The target is the hydrogenase maturation nickel metallochaperone HypA from Anaerolineae.

Target sequence: MDRHEQVVRQLVSQACEQANGKPVLEVWLAVALCAELDDKNLHFYWDKWAAGTPCHGAKLHVRQVKYIQECPQCGHIFPANDLHEPCPECNTRHSATLVGEDCVLLERIATYEGR

Starting minibinder sequence: GEVDTFTFKFGNVKITLEITEEDPDTYEIQLSSTSPKPGDGTVSVNDENIIIKDSKSKSKSFRVKKKHLEETIELFVDFIRFFLPKLIRRELER

The predicted pose of the binder on its target:
């Protein structure tokens, strides 16, 4: 099974549980860059697995979470989109990754509260 | 300088993010934790993960330039909100 499909199935299940029977209008996912998950594939599998659940037709928002790199030469930390970005202060390459968990999380959902 | 503090609670574990100005262009970010149970300790950082260790390692400080400060704080908040509770829960269940 495709890794995107495995992740999405779990996230749809989590969103439906959190919704507790309410229709889900919007869903926000936070995806660590190191997870290497593609936005188009996430949307494709979301639409597939949300069908027939309270999440059907929900708008899916996907944001990428940057690395935090630490420069081994000058000790400064900085946000980075790439593991190989040079330190912006001393231009040394090969910064060490401080924060870059391989993770996808359900950040929040918006549900219809009803009137 | 100015000091900002963010506090996060995960059960009995409290995580604190403190921001202190070192000079007009450089800030210190201090990440610390407290726990009522020995071995749940402070948050520490290794090559690939942040790990909860015993109380002997209570905090860790990082330096960041002013131009990166806001984005770096947001990333630490993302880490604490999204990733750290999973790691803390694993350690408490051991």
């Amino acid at each position: 099974m495709d890794r995107h499909e495995q992740v999405v199935r779990q996230l749809v299940s989590q969103a439906c549980e959190q919704a507790n029977g309410k229709p889900v209008l919007e869903v926000w996912l936070a995806v660590a860059l190191c997870a290497e998950l593609d936005d188009k594939n996430l949307h494709f599998y979301w639409d597939k697995w949300a069908a027939g659940t309270p999440c059907h037709g929900a708008k899916l928002h996907v944001r990428q979470v940057k690395y935090i790199q630490e420069c081994p030469q000058c000790g400064h930390i900085f946000p980075a989109n790439d593991l190989h970005e040079p330190c912006p202060e001393c231009n040394t390459r090969h910064s060490a990754t401080l924060v870059g968990e391989d993770c996808v999380l359900l950040e929040r959902i918006a549900t219809y509260e009803g009137r | 300088g100015e000091v900002d503090t963010f506090t996060f609670k995960f059960g009995n574990v409290k995580i604190t993010l403190e921001i202190t100005e070192e000079d007009p262009d450089t800030y210190e970010i201090q990440l610390s934790s407290t726990s009522p149970k020995p071995g749940d300790g402070t948050v520490s950082v290794n090559d690939e993960n942040i790990i909860i260790k015993d109380s002997k390692s209570k905090s860790k400080s990082f330096r960041v330039k002013k131009k990166h400060l806001e984005e770096t704080i947001e990333l630490f908040v993302d880490f604490i909100r999204f990733f750290l509770p999973k790691l803390i829960r694993r350690e408490l269940e051991r």

All structures and outcomes here are computed predictions, not laboratory measurements.

## Design 1: V64N

The first mutation is V64N, made on the starting binder as the template. V64 lies in binder strand 4 and rests against target I77. The change is predicted to hurt binding severely.

The mutant cannot be placed on the target with confidence, so its contacts are unknown. Valine suits both a strand and a nonpolar neighbour, and polar asparagine probably serves less well in each role. The template keeps V64.

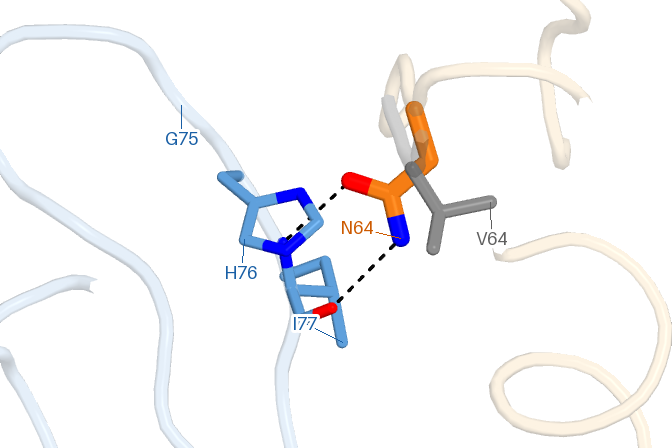
V64N near target G75, H76 and I77, with the old side chain in gray, the new one in orange and target residues in blue. These views use one predicted model apiece and draw its polar contacts as dashes; a bond that most other predictions lack is treated as absent in the text.

## Design 2: F62Y/F79Y

F62, in binder strand 4, contacts target I77 and L98, while F79, in binder helix 1, contacts target V99. With F62Y/F79Y, predicted binding gets much better.

Y62 keeps the same partners. Y79 retains target V99, adds V65 and I68, and forms a hydrogen bond to the target backbone at K66. Elsewhere, binder F83 loses target L105. Tyrosine preserves the aromatic ring and adds a hydroxyl, which may anchor the helix to the target backbone. The contacts point to position 79, but neither mutation is tested alone, so the gain belongs to the pair. This design becomes the template.

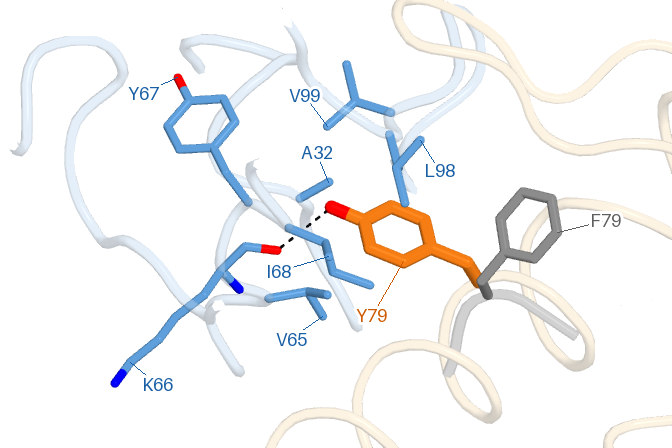
F79Y with target A32, V65, K66, Y67, I68, L98 and V99.

## Design 3: P85A

P85 sits in binder helix 1 and has no lasting contact with the target. After P85A, modelled binding moves upward relative to the template.

A85 only grazes target L105, and binder Y79 gains a contact with target A32. Proline lacks the amide hydrogen needed for helical hydrogen bonding, whereas alanine favors helices, so a better-seated helix is a likelier cause than the small direct contact. P85A joins F62Y/F79Y in the template.

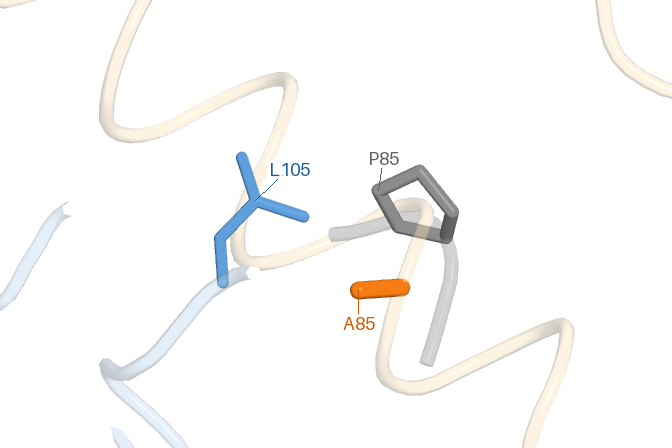
P85A near target L105, with the old binder laid onto the new pose.

## Design 4: L75E

L75, in binder helix 1, nestles among target V65, K66, I68 and P79. L75E is expected to impair binding greatly.

E75 still contacts target K66 and I68 and gains a hydrogen bond to the K66 backbone, but it loses V65 and P79. The new bond probably cannot repay the lost packing and the cost of placing a carboxylate in largely nonpolar surroundings. The template retains L75.

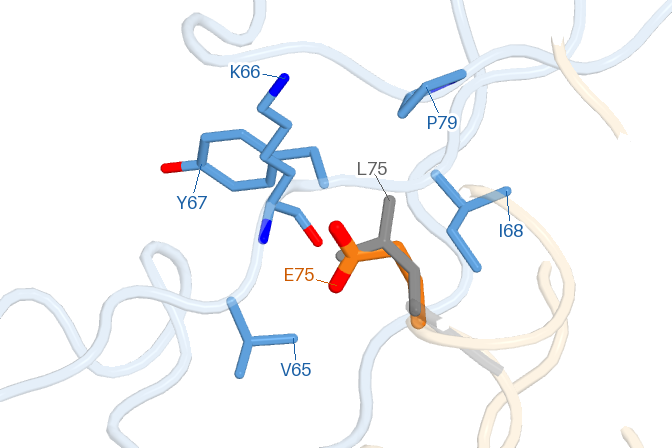
L75E with target V65, K66, Y67, I68 and P79.

## Design 5: K86R

K86, farther along binder helix 1, brushes target D102. K86R has a neutral influence on predicted binding.

R86 makes a similarly faint contact with target E101. Both side chains are long and positive, and they appear interchangeable beside this acidic loop. The mutation is not carried forward.

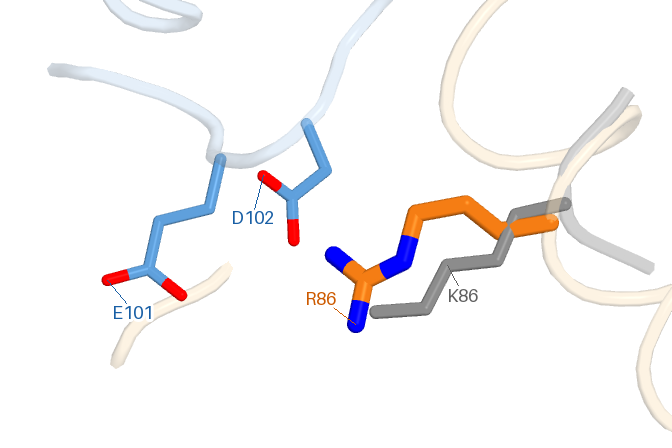
K86R beside target E101 and D102.

## Design 6: E48D/D78F

Binder loop residue E48 has no stable target contact. D78, in helix 1, forms a salt bridge with target R63 and touches target V65, but also lies near the like charge of target E107. Bearing E48D/D78F, the binder is predicted to bind less strongly.

D48 remains unengaged. F78 contacts target A30, V65, C103 and L105, but the salt bridge is gone, and binder F82 loses target A30, A32 and V65. The new ring may compete for a surface that F82 already covers, although the effect of D78F is not separated from that of E48D. Neither mutation is kept.

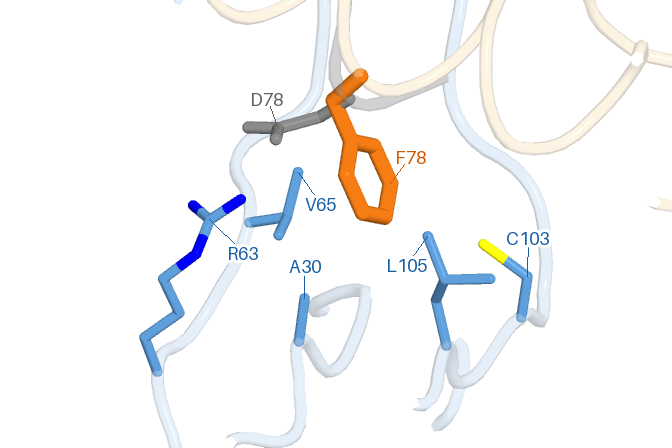
D78F with target A30, R63, V65, C103 and L105.

## Design 7: P38L/H68F

The next pair is P38L/H68F. P38 is in a binder loop without a regular target partner, and H68, in helix 1, lies against target P79 and P88. The pair does not change predicted binding.

L38 finds no partner either. F68 keeps both target prolines and adds target F78. Either ring seems able to cover the prolines, and the extra contact brings no evident benefit. The template is unchanged.

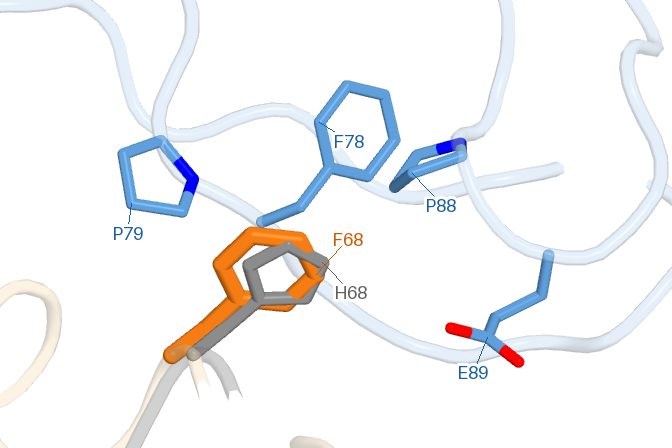
H68F with target F78, P79, P88 and E89.

## Design 8: P36R/K86R

Binder loop residue P36 makes no persistent target contact, and K86 in helix 1 lightly touches target D102. With P36R/K86R, computed binding stays where it was.

R36 does not engage the target, while R86 lies more fully against target D102 without forming a salt bridge. As with K86R alone, arginine appears to offer nothing over lysine here. Both mutations are set aside.

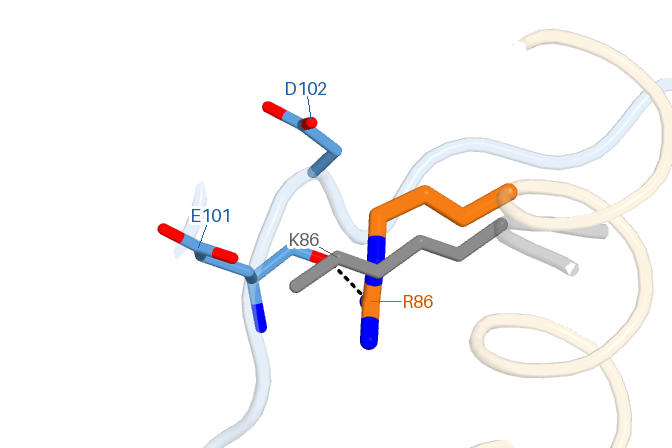
K86R near target E101 and D102.

## Design 9: H68F

H68F is now made alone, replacing the binder histidine that meets target P79 and P88. Relative to the template, modelled binding moves neither up nor down.

F68 again contacts target F78, P79 and P88. The agreement with design 7 suggests that P38L was not masking a gain, and that a wider contact need not mean stronger predicted binding. H68 stays in the template.

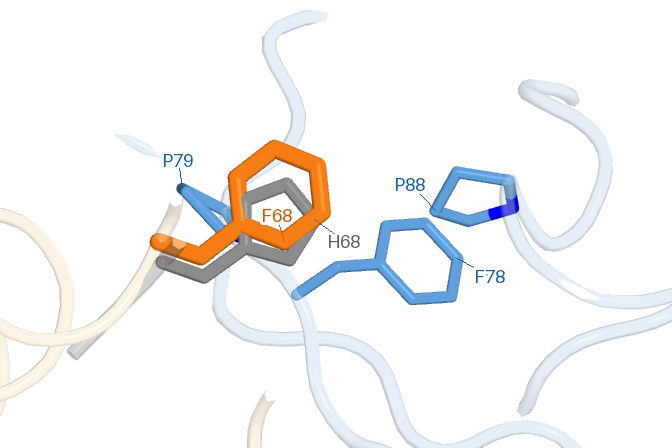
H68F beside target F78, P79 and P88.

## Design 10: L75A/D78E

Both positions are in binder helix 1. L75 contacts target V65, K66, I68 and P79, while D78 pairs with target R63 and touches V65. L75A/D78E is expected to impair binding sharply.

A75 reaches only target I68. E78 preserves the salt bridge, the V65 contact and the proximity to target E107. Binder E71 loses its packing against target K66, and binder F82 exchanges target V104 for V31. The mutations are not isolated, but loss of the leucine's bulk is the likelier cause, consistent with L75E. The template keeps both original residues.

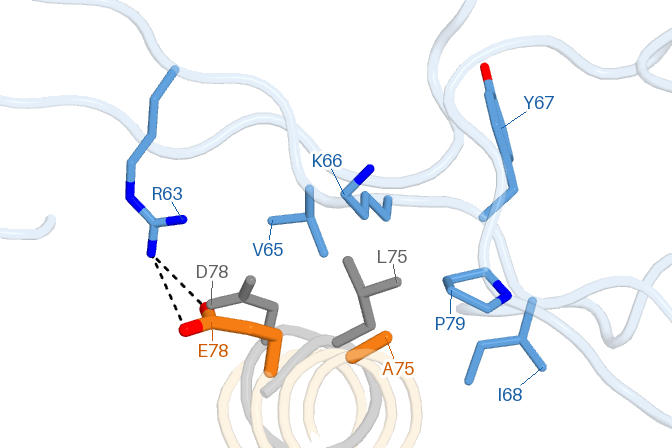
L75A/D78E with target R63, V65, K66, Y67, I68 and P79.

## Design 11: N12P

N12 occupies a binder loop with no sustained target contact. N12P is neutral for predicted binding.

P12 is likewise outside the interface, and the loop presumably tolerates proline's restricted backbone. The mutation is not adopted.

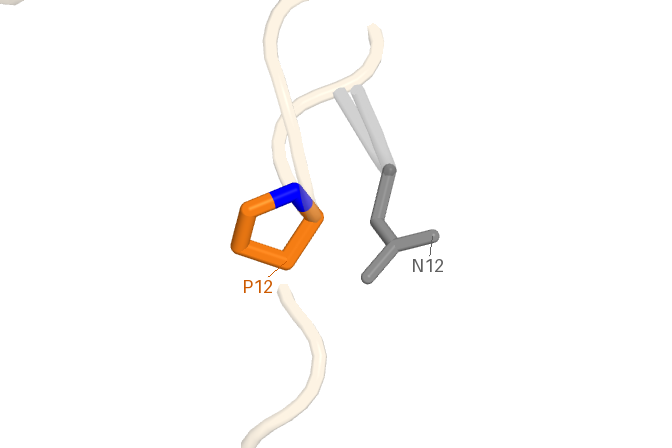
N12P, with no target residue close enough to be drawn.

## Design 12: N49G/K53I

Of these binder loop residues, N49 leans on target V99 and K53 has no consistent partner. Carrying N49G/K53I, the binder is predicted to bind with unchanged strength.

G49 makes a backbone-to-backbone hydrogen bond with target V99, and I53 remains unengaged. The hydrogen bond may offset the packing lost with the asparagine side chain. The template stays as it is.

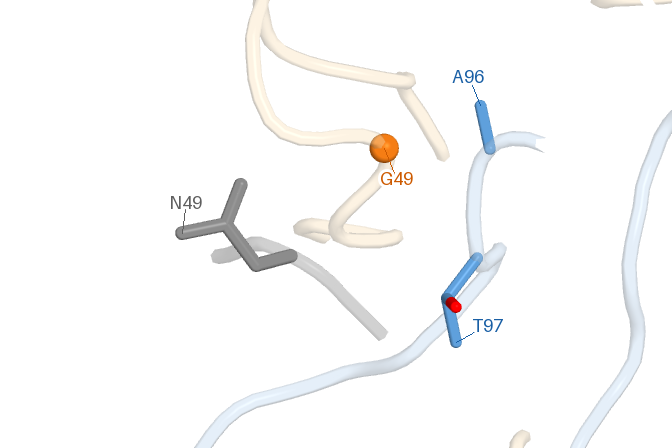
N49G near target A96 and T97, with the old binder laid onto the new pose.

## Design 13: T72V

Next is T72V, at a position in binder helix 1 that contacts target I77. It does not alter predicted binding.

V72 keeps target I77 and adds F78. Threonine and valine are similarly sized and branched, so shape probably matters more here than the hydroxyl. T72 is retained.

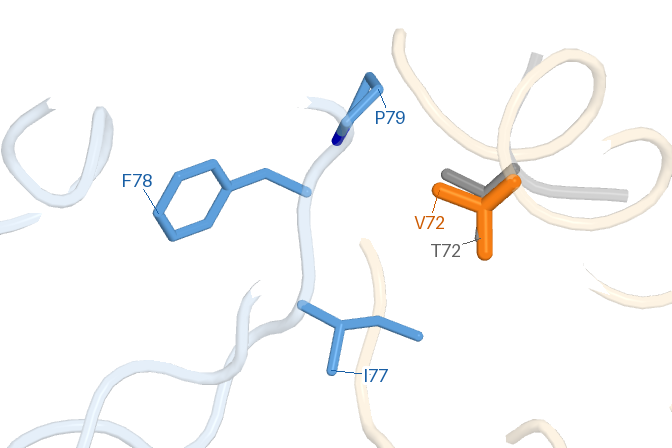
T72V with target I77, F78 and P79.

## Design 14: I50V/I52S

In a binder loop, I50 skims target L98, and I52 skims target T97 and L98. For I50V/I52S, computed binding remains about where it was.

Neither smaller residue holds a contact with the target. The original marginal contacts apparently contribute little, even though they involve hydrophobic side chains. The pair is not carried forward.

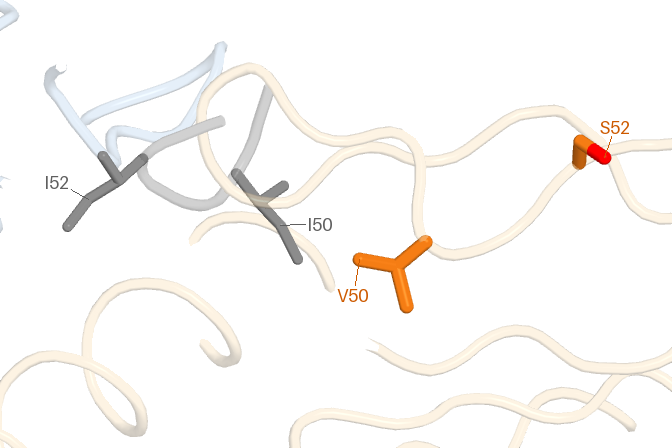
I50V/I52S, with the old binder laid onto the new pose and no target residue near enough to be drawn.

## Design 15: P36R/I51V

Both residues are in binder loops, where P36 has no stable target partner and I51 only just reaches target L98. After P36R/I51V, modelled binding neither rises nor falls relative to the template.

Neither R36 nor V51 maintains a target contact. As in design 14, a glancing contact with target L98 seems dispensable. The template is unchanged.

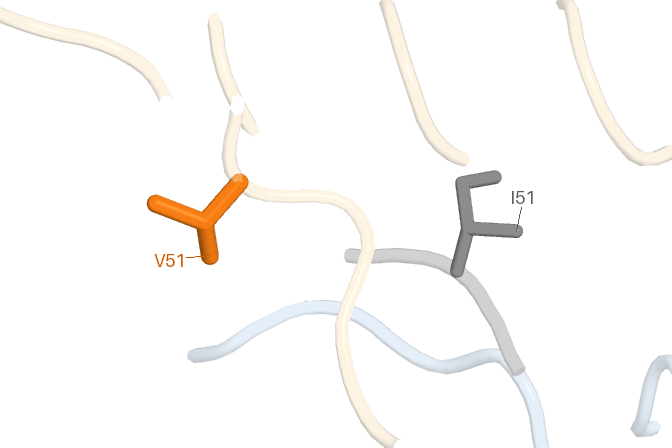
I51V, with the old binder laid onto the new pose and no target residue within drawing range.

## Design 16: K60R

K60, in binder strand 4, has no lasting interaction with the target. K60R is expected to make no appreciable difference to binding.

R60 forms a salt bridge with target E70. Ion pairs at the edge of an interface compete with water and restrict flexible side chains, which may explain why this one brings no gain. K60 is kept.

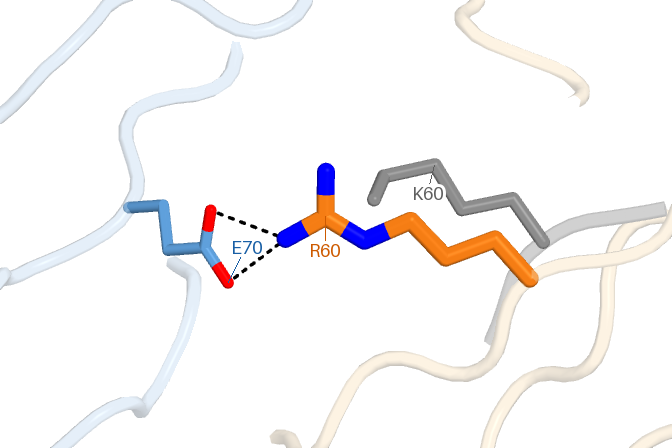
K60R beside target E70.

## Design 17: E74S

E74 lies in binder helix 1 but does not regularly touch the target. E74S has a neutral effect on predicted binding.

S74 also lacks a target contact, and the helix appears to tolerate the smaller, uncharged residue. The mutation is not adopted.

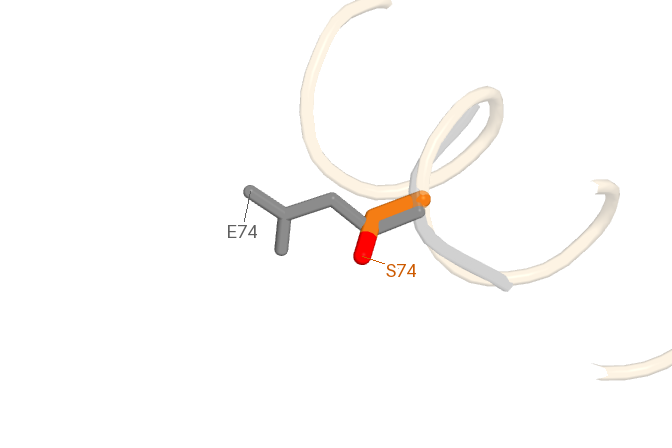
E74S, with no target residue close enough to be drawn.

## Final design

The best design overall is F62Y/F79Y/P85A, from design 3. Its predicted binding is far better than that of the starting binder, and its interface is modelled with confidence.

Final sequence: GEVDTFTFKFGNVKITLEITEEDPDTYEIQLSSTSPKPGDGTVSVNDENIIIKDSKSKSKSYRVKKKHLEETIELFVDYIRFFLAKLIRRELER

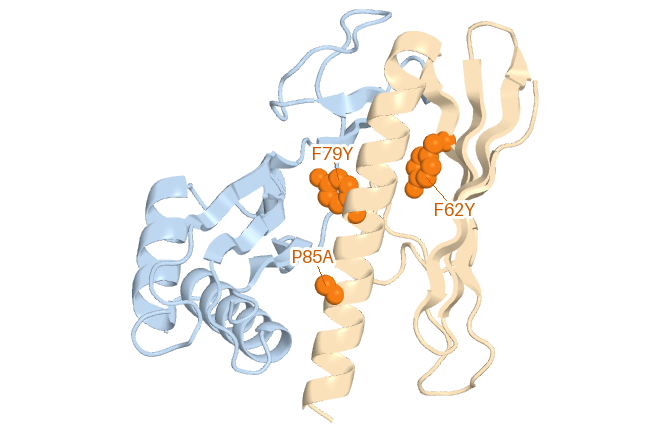
The whole final complex, with the target in pale blue, the binder in pale orange and the side chains changed by F62Y/F79Y/P85A as orange spheres.

## What the predictions favor against HypA

The predictions favor a binder that combines a paired strand with a largely hydrophobic helix face. Target I77 is central. It makes a backbone hydrogen bond with binder R63 and is surrounded by binder Y62, V64, T72 and F76. Position 64 appears to need a nonpolar, strand-forming side chain, while position 72 accepts threonine or valine.

Along the binder helix, position 75 favors a bulky aliphatic residue to cover target V65, K66, I68 and P79. Tyrosines at 62 and 79 are favored together, with Y79 supplying both packing and a hydrogen bond to the target K66 backbone. Aromatic F82 covers target A30, A32, V65 and C103 to L105. Alanine is preferred to proline at 85, and histidine or phenylalanine serves at 68. Salt bridges border this core, linking binder K67 to target E89, binder E71 to target K66, binder D78 to target R63, binder R81 to target E107 and binder R89 to target D102, although their individual contributions are untested.

Extra peripheral contacts and the tested loop mutations offer little predicted benefit. The changes to avoid in the binder are a polar residue such as asparagine at 64, a charged or very small residue at 75, proline at 85, and probably a large ring at 78 that gives up the salt bridge and competes with F82.